# Changing a minibinder against a Bacteroidota thioredoxin domain-containing protein

Target: MIRIVFFQVLCLLTSAAWAQSLPNVSLKDIEGNAIQTADLVHEEGPTVLCFWATWCSPCKRELNNYAELYDDWVDETGVKVVAVSIDDMRSINRVAPYVNSVGWEYDILLDPNRDFARALNVNNVPHTFVVDTEGNVVWSHNNYADGDEYELYEELLKLSE

Starting binder: DYDEEYEEIYEQYEKIYEAFDKIEREYRENGSFNREQFLELDRQFERLMREIMRENYLERLLQ

Modelled complex:
């Protein structure tokens, strides 16, 4: 009887604990602060990761379209959007001026060596992930077309329930 | 093989990056920059990127 109970408890613990997939790497924000990507998960709602670059036209269109909706998304779902730049040494200095010029309120991280992009198998930008409050990547979308923000919003609403 | 179209695109690409670097240095030194000038330069870059993507030059430029 005791051995059967221990086996069931061990199976439940192992199944539940190891399903999470958000990798932890060390990045910097545009102010130079060190950030651990595991700390991007928060209890208030989902985290959206948007991989982009200053040379990426569809990325900028996506994030500028999300910016129009962001206040409502935060109010309704508690979401936090994190824009992760893959700009390398040639373009990384353009990130802060661009963000300031368009007035994004997102958290901005720099991934110039692609450590985070590689850990999430991001080959091309734009690429967007939704991460739940437990750190599981629950949605992934490559590329952007007008109207895709609707599909993202539906995923955020699901996670708010 | 010499590709005159690619070389013209590459020169524009380099000039635009140099112009961005100048604005970025002004920002670092002065705490401000001309937002309208930056966004106009960004629009010029967007037009060049559309041409780069149409001609399949992106991977070549990023190497």
């Amino acid at each position: 009887m005791i051995r059967i109970v221990f086996f069931q408890v061990l199976c439940l613990l192992t199944s539940a604990a190891w399903a999470q997939s958000l990798p932890n790497v060390s990045l910097k924000d545009i102010e130079g602060n060190a950030i651990q990507t595991a700390d991007l998960v928060h209890e208030e709602g989902p985290t959206v990761l948007c991989f982009w670059a200053t040379w990426c036209s569809p990325c900028k269109r996506e994030l500028n379209n999300y910016a129009e909706l962001y206040d409502d998304w935060v109010d309704e779902t508690g979401v936090k959007v994190v824009a992760v730049s893959i700009d390398d040494m040639r373009s990384i200095n353009r990130v802060a001026p661009y963000v300031n010029s368009v007035g994004w309120e997102y958290d901005i991280l720099l991934d110039p060596n692609r450590d985070f992009a590689r850990a999430l198998n991001v080959n091309n930008v734009p690429h967007t992930f939704v991460v739940d409050t437990e750190g599981n990547v629950v949605w992934s979308h490559n590329n952007y077309a007008d109207g895709d923000e609707y599909e993202l919003y539906e995923e955020l609403l699901k996670l708010s329930e | 093989d010499y590709d005159e179209e690619y070389e013209e695109i590459y020169e524009q690409y380099e000039k635009i990056y140099e112009a961005f670097d100048k604005i970025e240095r002004e920002y670092r030194e002065n705490g401000s920059f001309n937002r309208e000038q930056f966004l106009e330069l960004d629009r010029q870059f967007e037009r060049l990127m559309r041409e780069i993507m149409r001609e399949n030059y992106l991977e070549r430029l990023l190497q």

All structures and binding outcomes here are computed predictions, not measurements.

## R to K at position 35

Each variant is compared with its parent, the best design so far. In the starting binder, R35 on helix 2 packs against target S101 and hydrogen-bonds to its backbone. What does lysine do to binding?

Prediction: It enhances binding, and this variant becomes the parent. K35 still touches S101 but now packs against and hydrogen-bonds to target N100, which its shorter side chain may reach more comfortably.

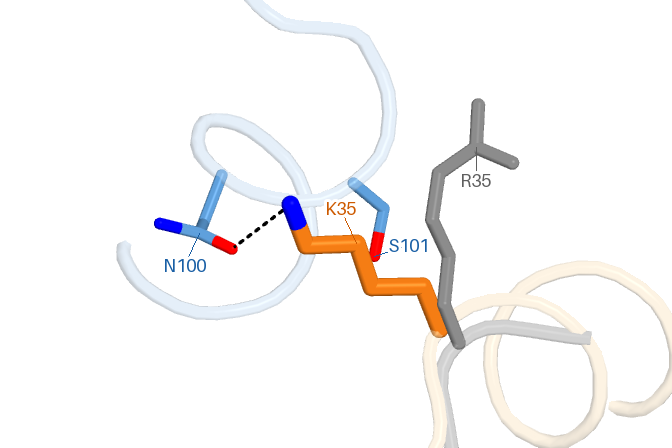
R to K at position 35 beside target N100 and S101, with the old side chain gray, the new one orange and target residues blue. Each close-up shows one of several predicted models, with close polar atoms joined by dashes; the discussion ignores those that don't recur across predictions.

## Y to L at position 27

Binder Y27, on helix 1, rests on target A96 and P97. With leucine, is binding tightened or loosened?

Prediction: Loosened, by the look of it, so Y27 stays. Leucine touches only P97, and binder F38 loses contact with target R94. A broad ring probably covers this stretch of helix better.

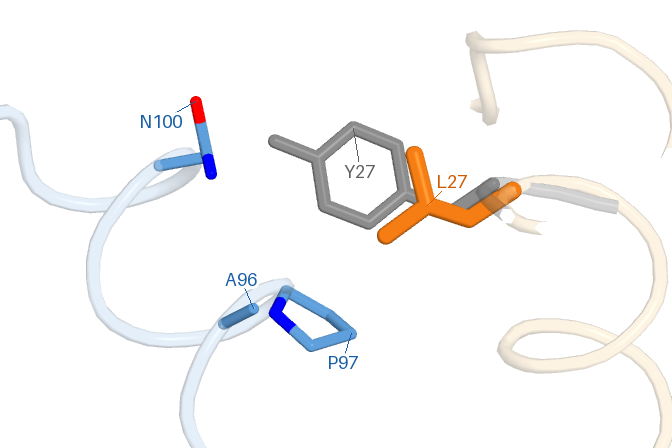
Y to L at position 27, with target A96, P97 and N100.

## F to L at position 20 and F to I at position 33

Binder F20, on helix 1, lies against target R94, while loop residue F33 touches P97 and N100. Is binding better after these changes, or not?

Prediction: Not. It is far worse, and both changes are dropped. No reliable binding arrangement emerges. Flat rings may suit arginine and proline better than branched chains do, but either change could be responsible.

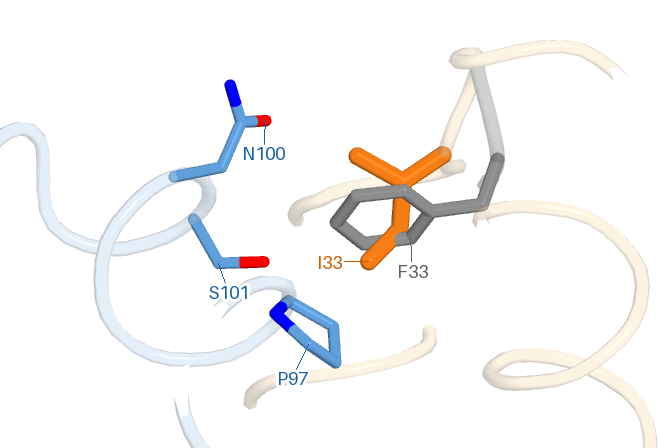
F to I at position 33, with target P97, N100 and S101.

## F to I at position 38 and L to N at position 39

On binder helix 2, F38 contacts target R94, P97 and Y98, and L39 touches S101. Is this pair bad news for binding?

Prediction: Yes, binding suffers badly, and the parent stands. The binder's placement becomes uncertain. Losing a ring and making its neighbor polar probably weakens the hydrophobic contact, though the two effects cannot be separated.

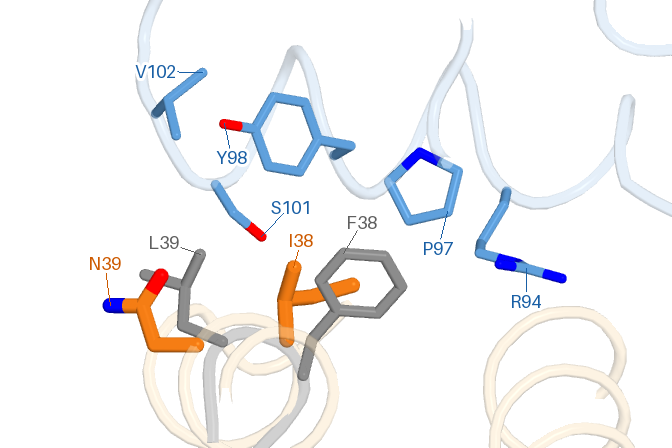
F to I at position 38 and L to N at position 39, laid onto the earlier design's pose, with target R94, P97, Y98, S101 and V102.

## L to N at position 62

Binder L62, on helix 3, only grazes target R90. Is it correct to say that this variant outperforms its parent?

Prediction: Incorrect; performance is on par, and L62 stays. Asparagine makes no lasting target contact. Binder F38 again loses target R94, suggesting that this contact is dispensable.

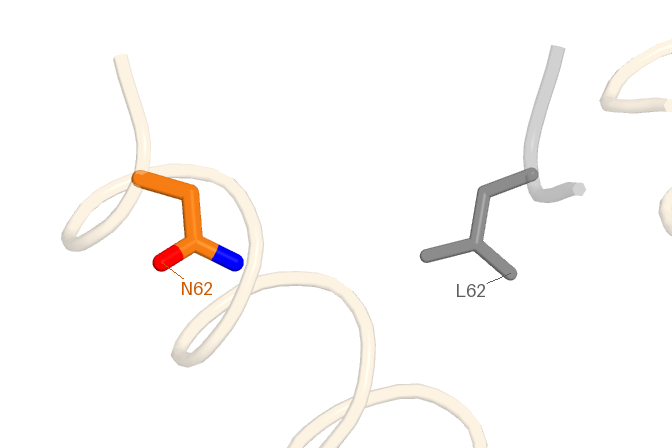
L to N at position 62, with the old binder laid onto the new pose and no target residue close enough to draw.

## Y to W at position 27 and L to K at position 39

Binder Y27 covers target A96 and P97, and L39 meets S101. What do these changes do to binding?

Prediction: They impair it severely and are discarded. The model cannot place the binder with confidence. Tryptophan may be too bulky, or lysine may lie too near target K60; neither is tested alone.

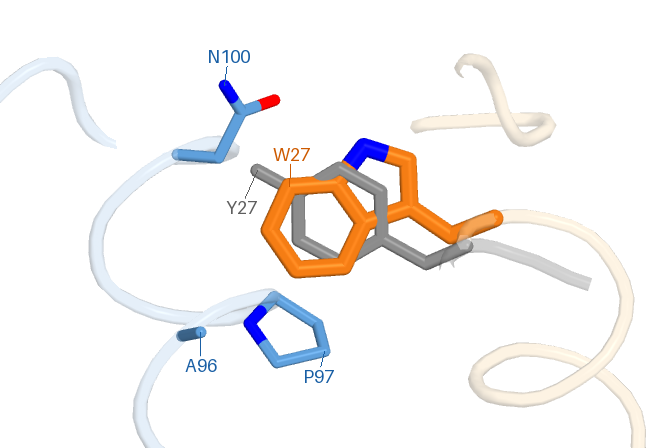
Y to W at position 27, with target A96, P97 and N100.

## E to A at position 24

Binder E24, on helix 1, packs against target N93. With alanine, is binding tightened or loosened?

Prediction: Tightened greatly, by the look of it, giving a new parent. A24 still touches N93, binder D21 gains a hydrogen bond to N93, and binder Y17 settles against target R90. Removing a long, charged side chain plausibly lets helix 1 seat better, and alanine also favors helices.

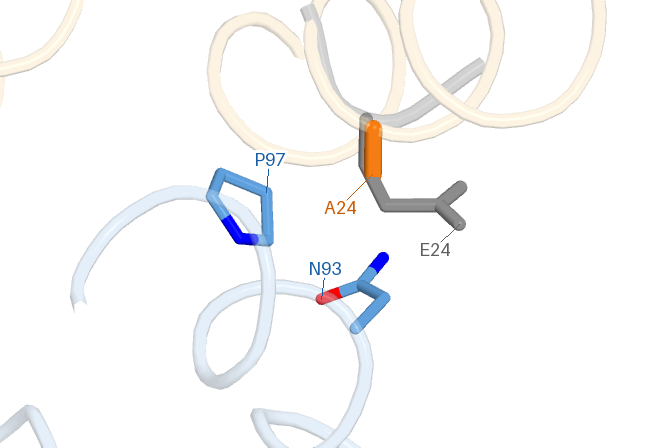
E to A at position 24, with target N93 and P97.

## F to Y at position 33 and E to D at position 46

Binder F33 rests on target P97 and N100, while E46 on helix 2 forms a salt bridge with K60. Is binding better afterward, or not?

Prediction: Better, yes, and both changes enter the parent. Y33 keeps the packing and adds hydrogen bonds to target N100 and S101 and to the backbone of P97 and S101. D46 keeps the salt bridge, while binder K35 loses its hydrogen bond to N100. The added hydroxyl is an appealing explanation, but neither change is isolated.

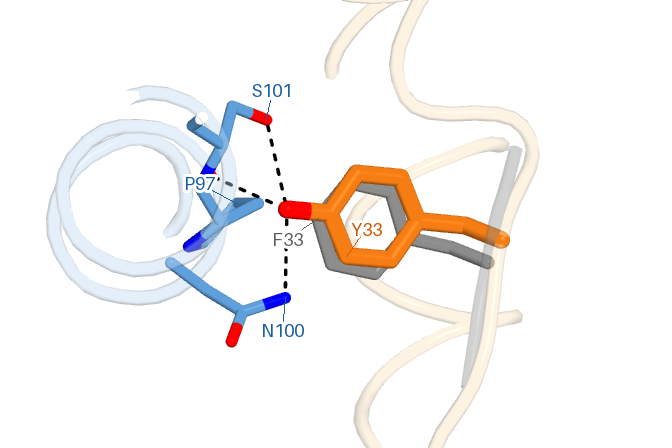
F to Y at position 33, with target P97, N100 and S101.

## D to S at position 3

Binder D3, in the N-terminal loop, has no lasting target contact. Is serine bad news for binding?

Prediction: No, it is neutral news, and D3 stays. Serine makes no contact either, so this charge seems to matter little.

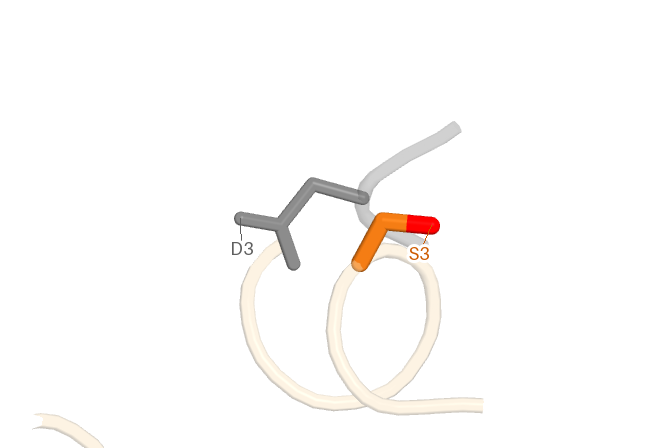
D to S at position 3, with no target residue close enough to draw.

## M to R at position 49

Binder M49, on helix 2, does not consistently touch the target. Is it correct to say that the arginine variant outperforms its parent?

Prediction: Incorrect; they are on par, so M49 stays. R49 packs against target W55 and hydrogen-bonds to its backbone. The cost of ordering a flexible side chain may offset these contacts.

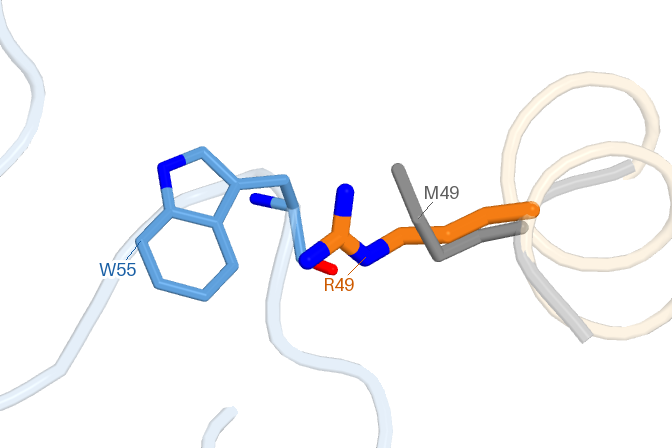
M to R at position 49, with target W55.

## D to Q at position 1 and M to R at position 49

Neither the binder's terminal D1 nor its M49 holds a target contact. What does this pair do to binding?

Prediction: It leaves binding about unchanged and is not kept. Q1 stays free of the target, and R49 repeats its contacts with target W55. Extra contacts evidently need not improve a design.

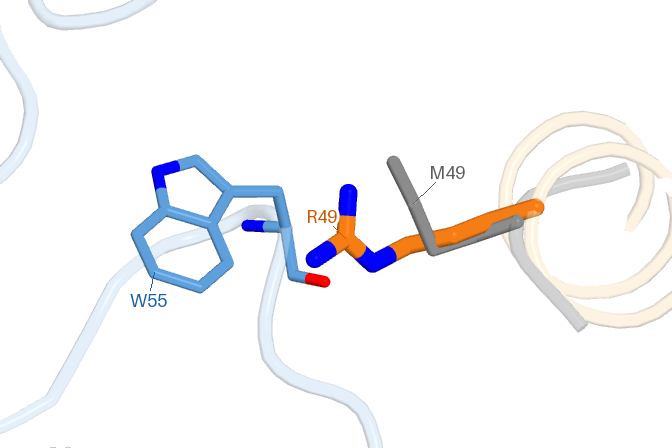
M to R at position 49, with target W55.

## F to W at position 20 and L to S at position 39

Binder F20 packs against target R94, and L39 against S101. With these changes, is binding tightened or loosened?

Prediction: Loosened greatly, by the look of it, so neither is kept. No dependable complex forms in the model. Tryptophan may crowd R94, or serine may remove useful packing. Every polar replacement of L39 fares badly, but each comes with another change.

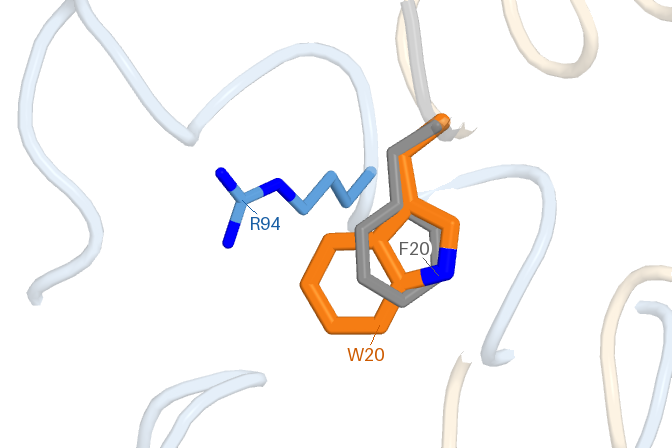
F to W at position 20, with target R94.

## Y to Q at position 17 and D to T at position 42

Binder Y17, on helix 1, touches target R90. D42, on helix 2, forms salt bridges with target K60 and R94 and packs against Y98. Is binding better afterward, or not?

Prediction: Not. It is far worse, and the parent stands. Q17 trades the R90 packing for a hydrogen bond to R94. T42 keeps Y98 but, being uncharged, loses both salt bridges. Either loss could contribute.

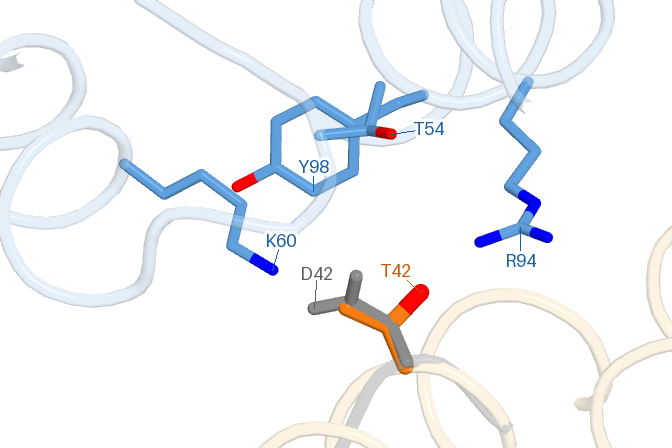
D to T at position 42, with target T54, K60, R94 and Y98.

## L to Q at position 61

Binder L61, on helix 3, makes no steady target contact. Is glutamine bad news for binding?

Prediction: No, it is neutral, and L61 stays. Q61 also stays clear of the target, which probably explains the tolerance.

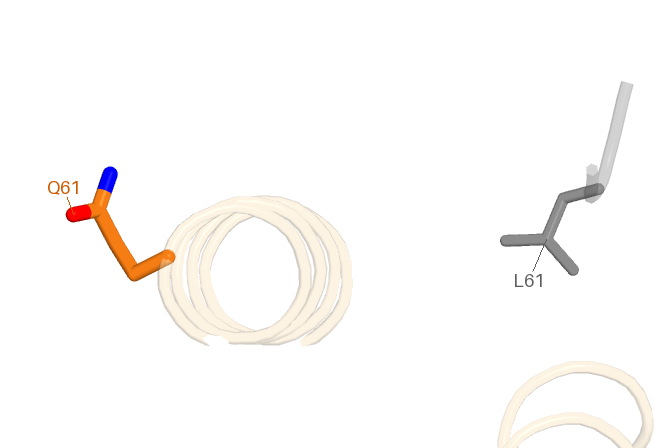
L to Q at position 61, with the old binder laid onto the new pose and no target residue close enough to draw.

## D to T at position 42 and M to R at position 49

Binder D42 bridges target K60 and R94 and touches Y98; M49 has no regular partner. Is it correct to say that this variant outperforms its parent?

Prediction: Incorrect; it underperforms by a wide margin and is dropped. Its position on the target is unresolved. Since R49 alone is neutral, the likely cause is losing D42's negative charge between two positive target residues.

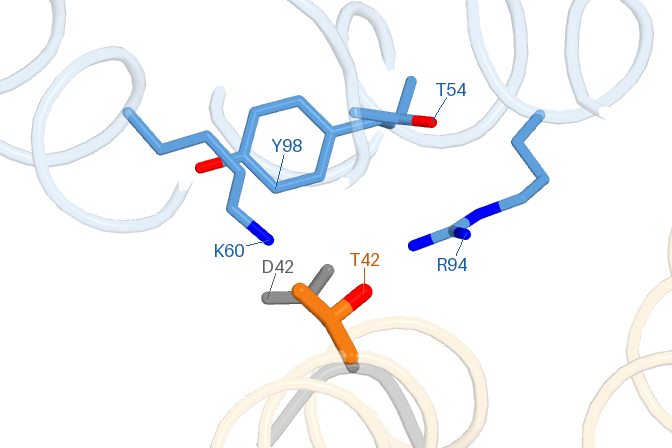
D to T at position 42, laid onto the earlier design's pose, with target T54, K60, R94 and Y98.

## R to A at position 47

Binder R47, on helix 2, has no persistent target contact. What does alanine do to binding?

Prediction: It leaves binding essentially unchanged, so R47 stays. A47 touches no target residue either, suggesting that this position lies outside the interface.

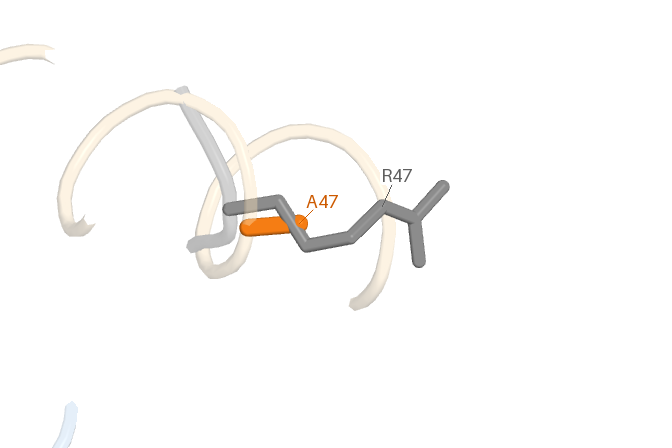
R to A at position 47, with no target residue close enough to draw.

## F to A at position 38

Binder F38 packs against target P97 and Y98. With alanine, is binding tightened or loosened?

Prediction: Loosened greatly, by the look of it, so F38 stays. A38 merely brushes target S101. Binder K35 loses its packing on N100, though D46 gains a hydrogen bond to target S57. This single change suggests that the ring fills an important hydrophobic space.

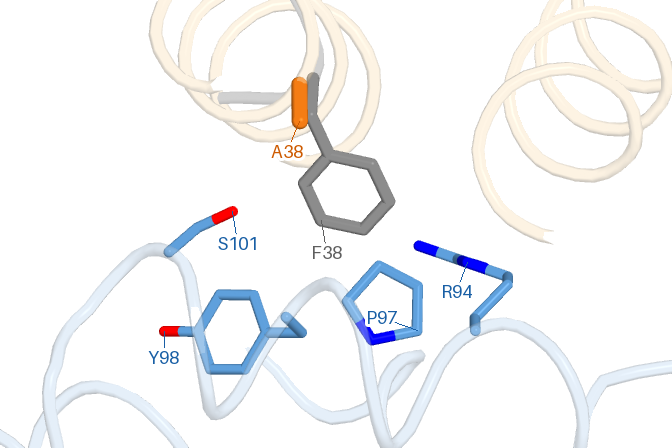
F to A at position 38, with target R94, P97, Y98 and S101.

## What this target wants

The best design carries E to A at position 24, F to Y at 33, R to K at 35 and E to D at 46. It is predicted to bind far better than the start, with a confidently modelled interface.

Final binder: DYDEEYEEIYEQYEKIYEAFDKIAREYRENGSYNKEQFLELDRQFDRLMREIMRENYLERLLQ

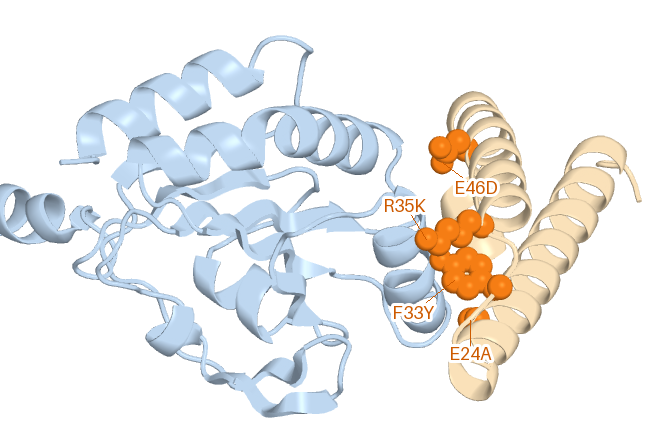
The final complex, with the target pale blue, the binder pale orange and side chains that differ from the start as orange spheres.

The predictions favor aromatic binder residues around target P97: F38, which also meets Y98, together with Y27 and Y33, the latter adding hydrogen bonds. They favor acidic D42 between target K60 and R94, small A24 against N93, and K35 beside N100 and S101.

Binder Y17 on target R90, F20 on R94, L39 on S101 and D46 on K60 are worth keeping, though none is changed alone. Binder D21 on target N93 and F45 on W55 and R94 complete the modelled interface but are untested.

The predictions argue against shrinking binder residues 27 or 38, removing the charge at 42 or restoring glutamate at 24. More tentatively, they disfavor polar residues at 39 and tryptophan at 20 or 27. The changes tried at 1, 3, 47, 49, 61 and 62 offer no predicted gain.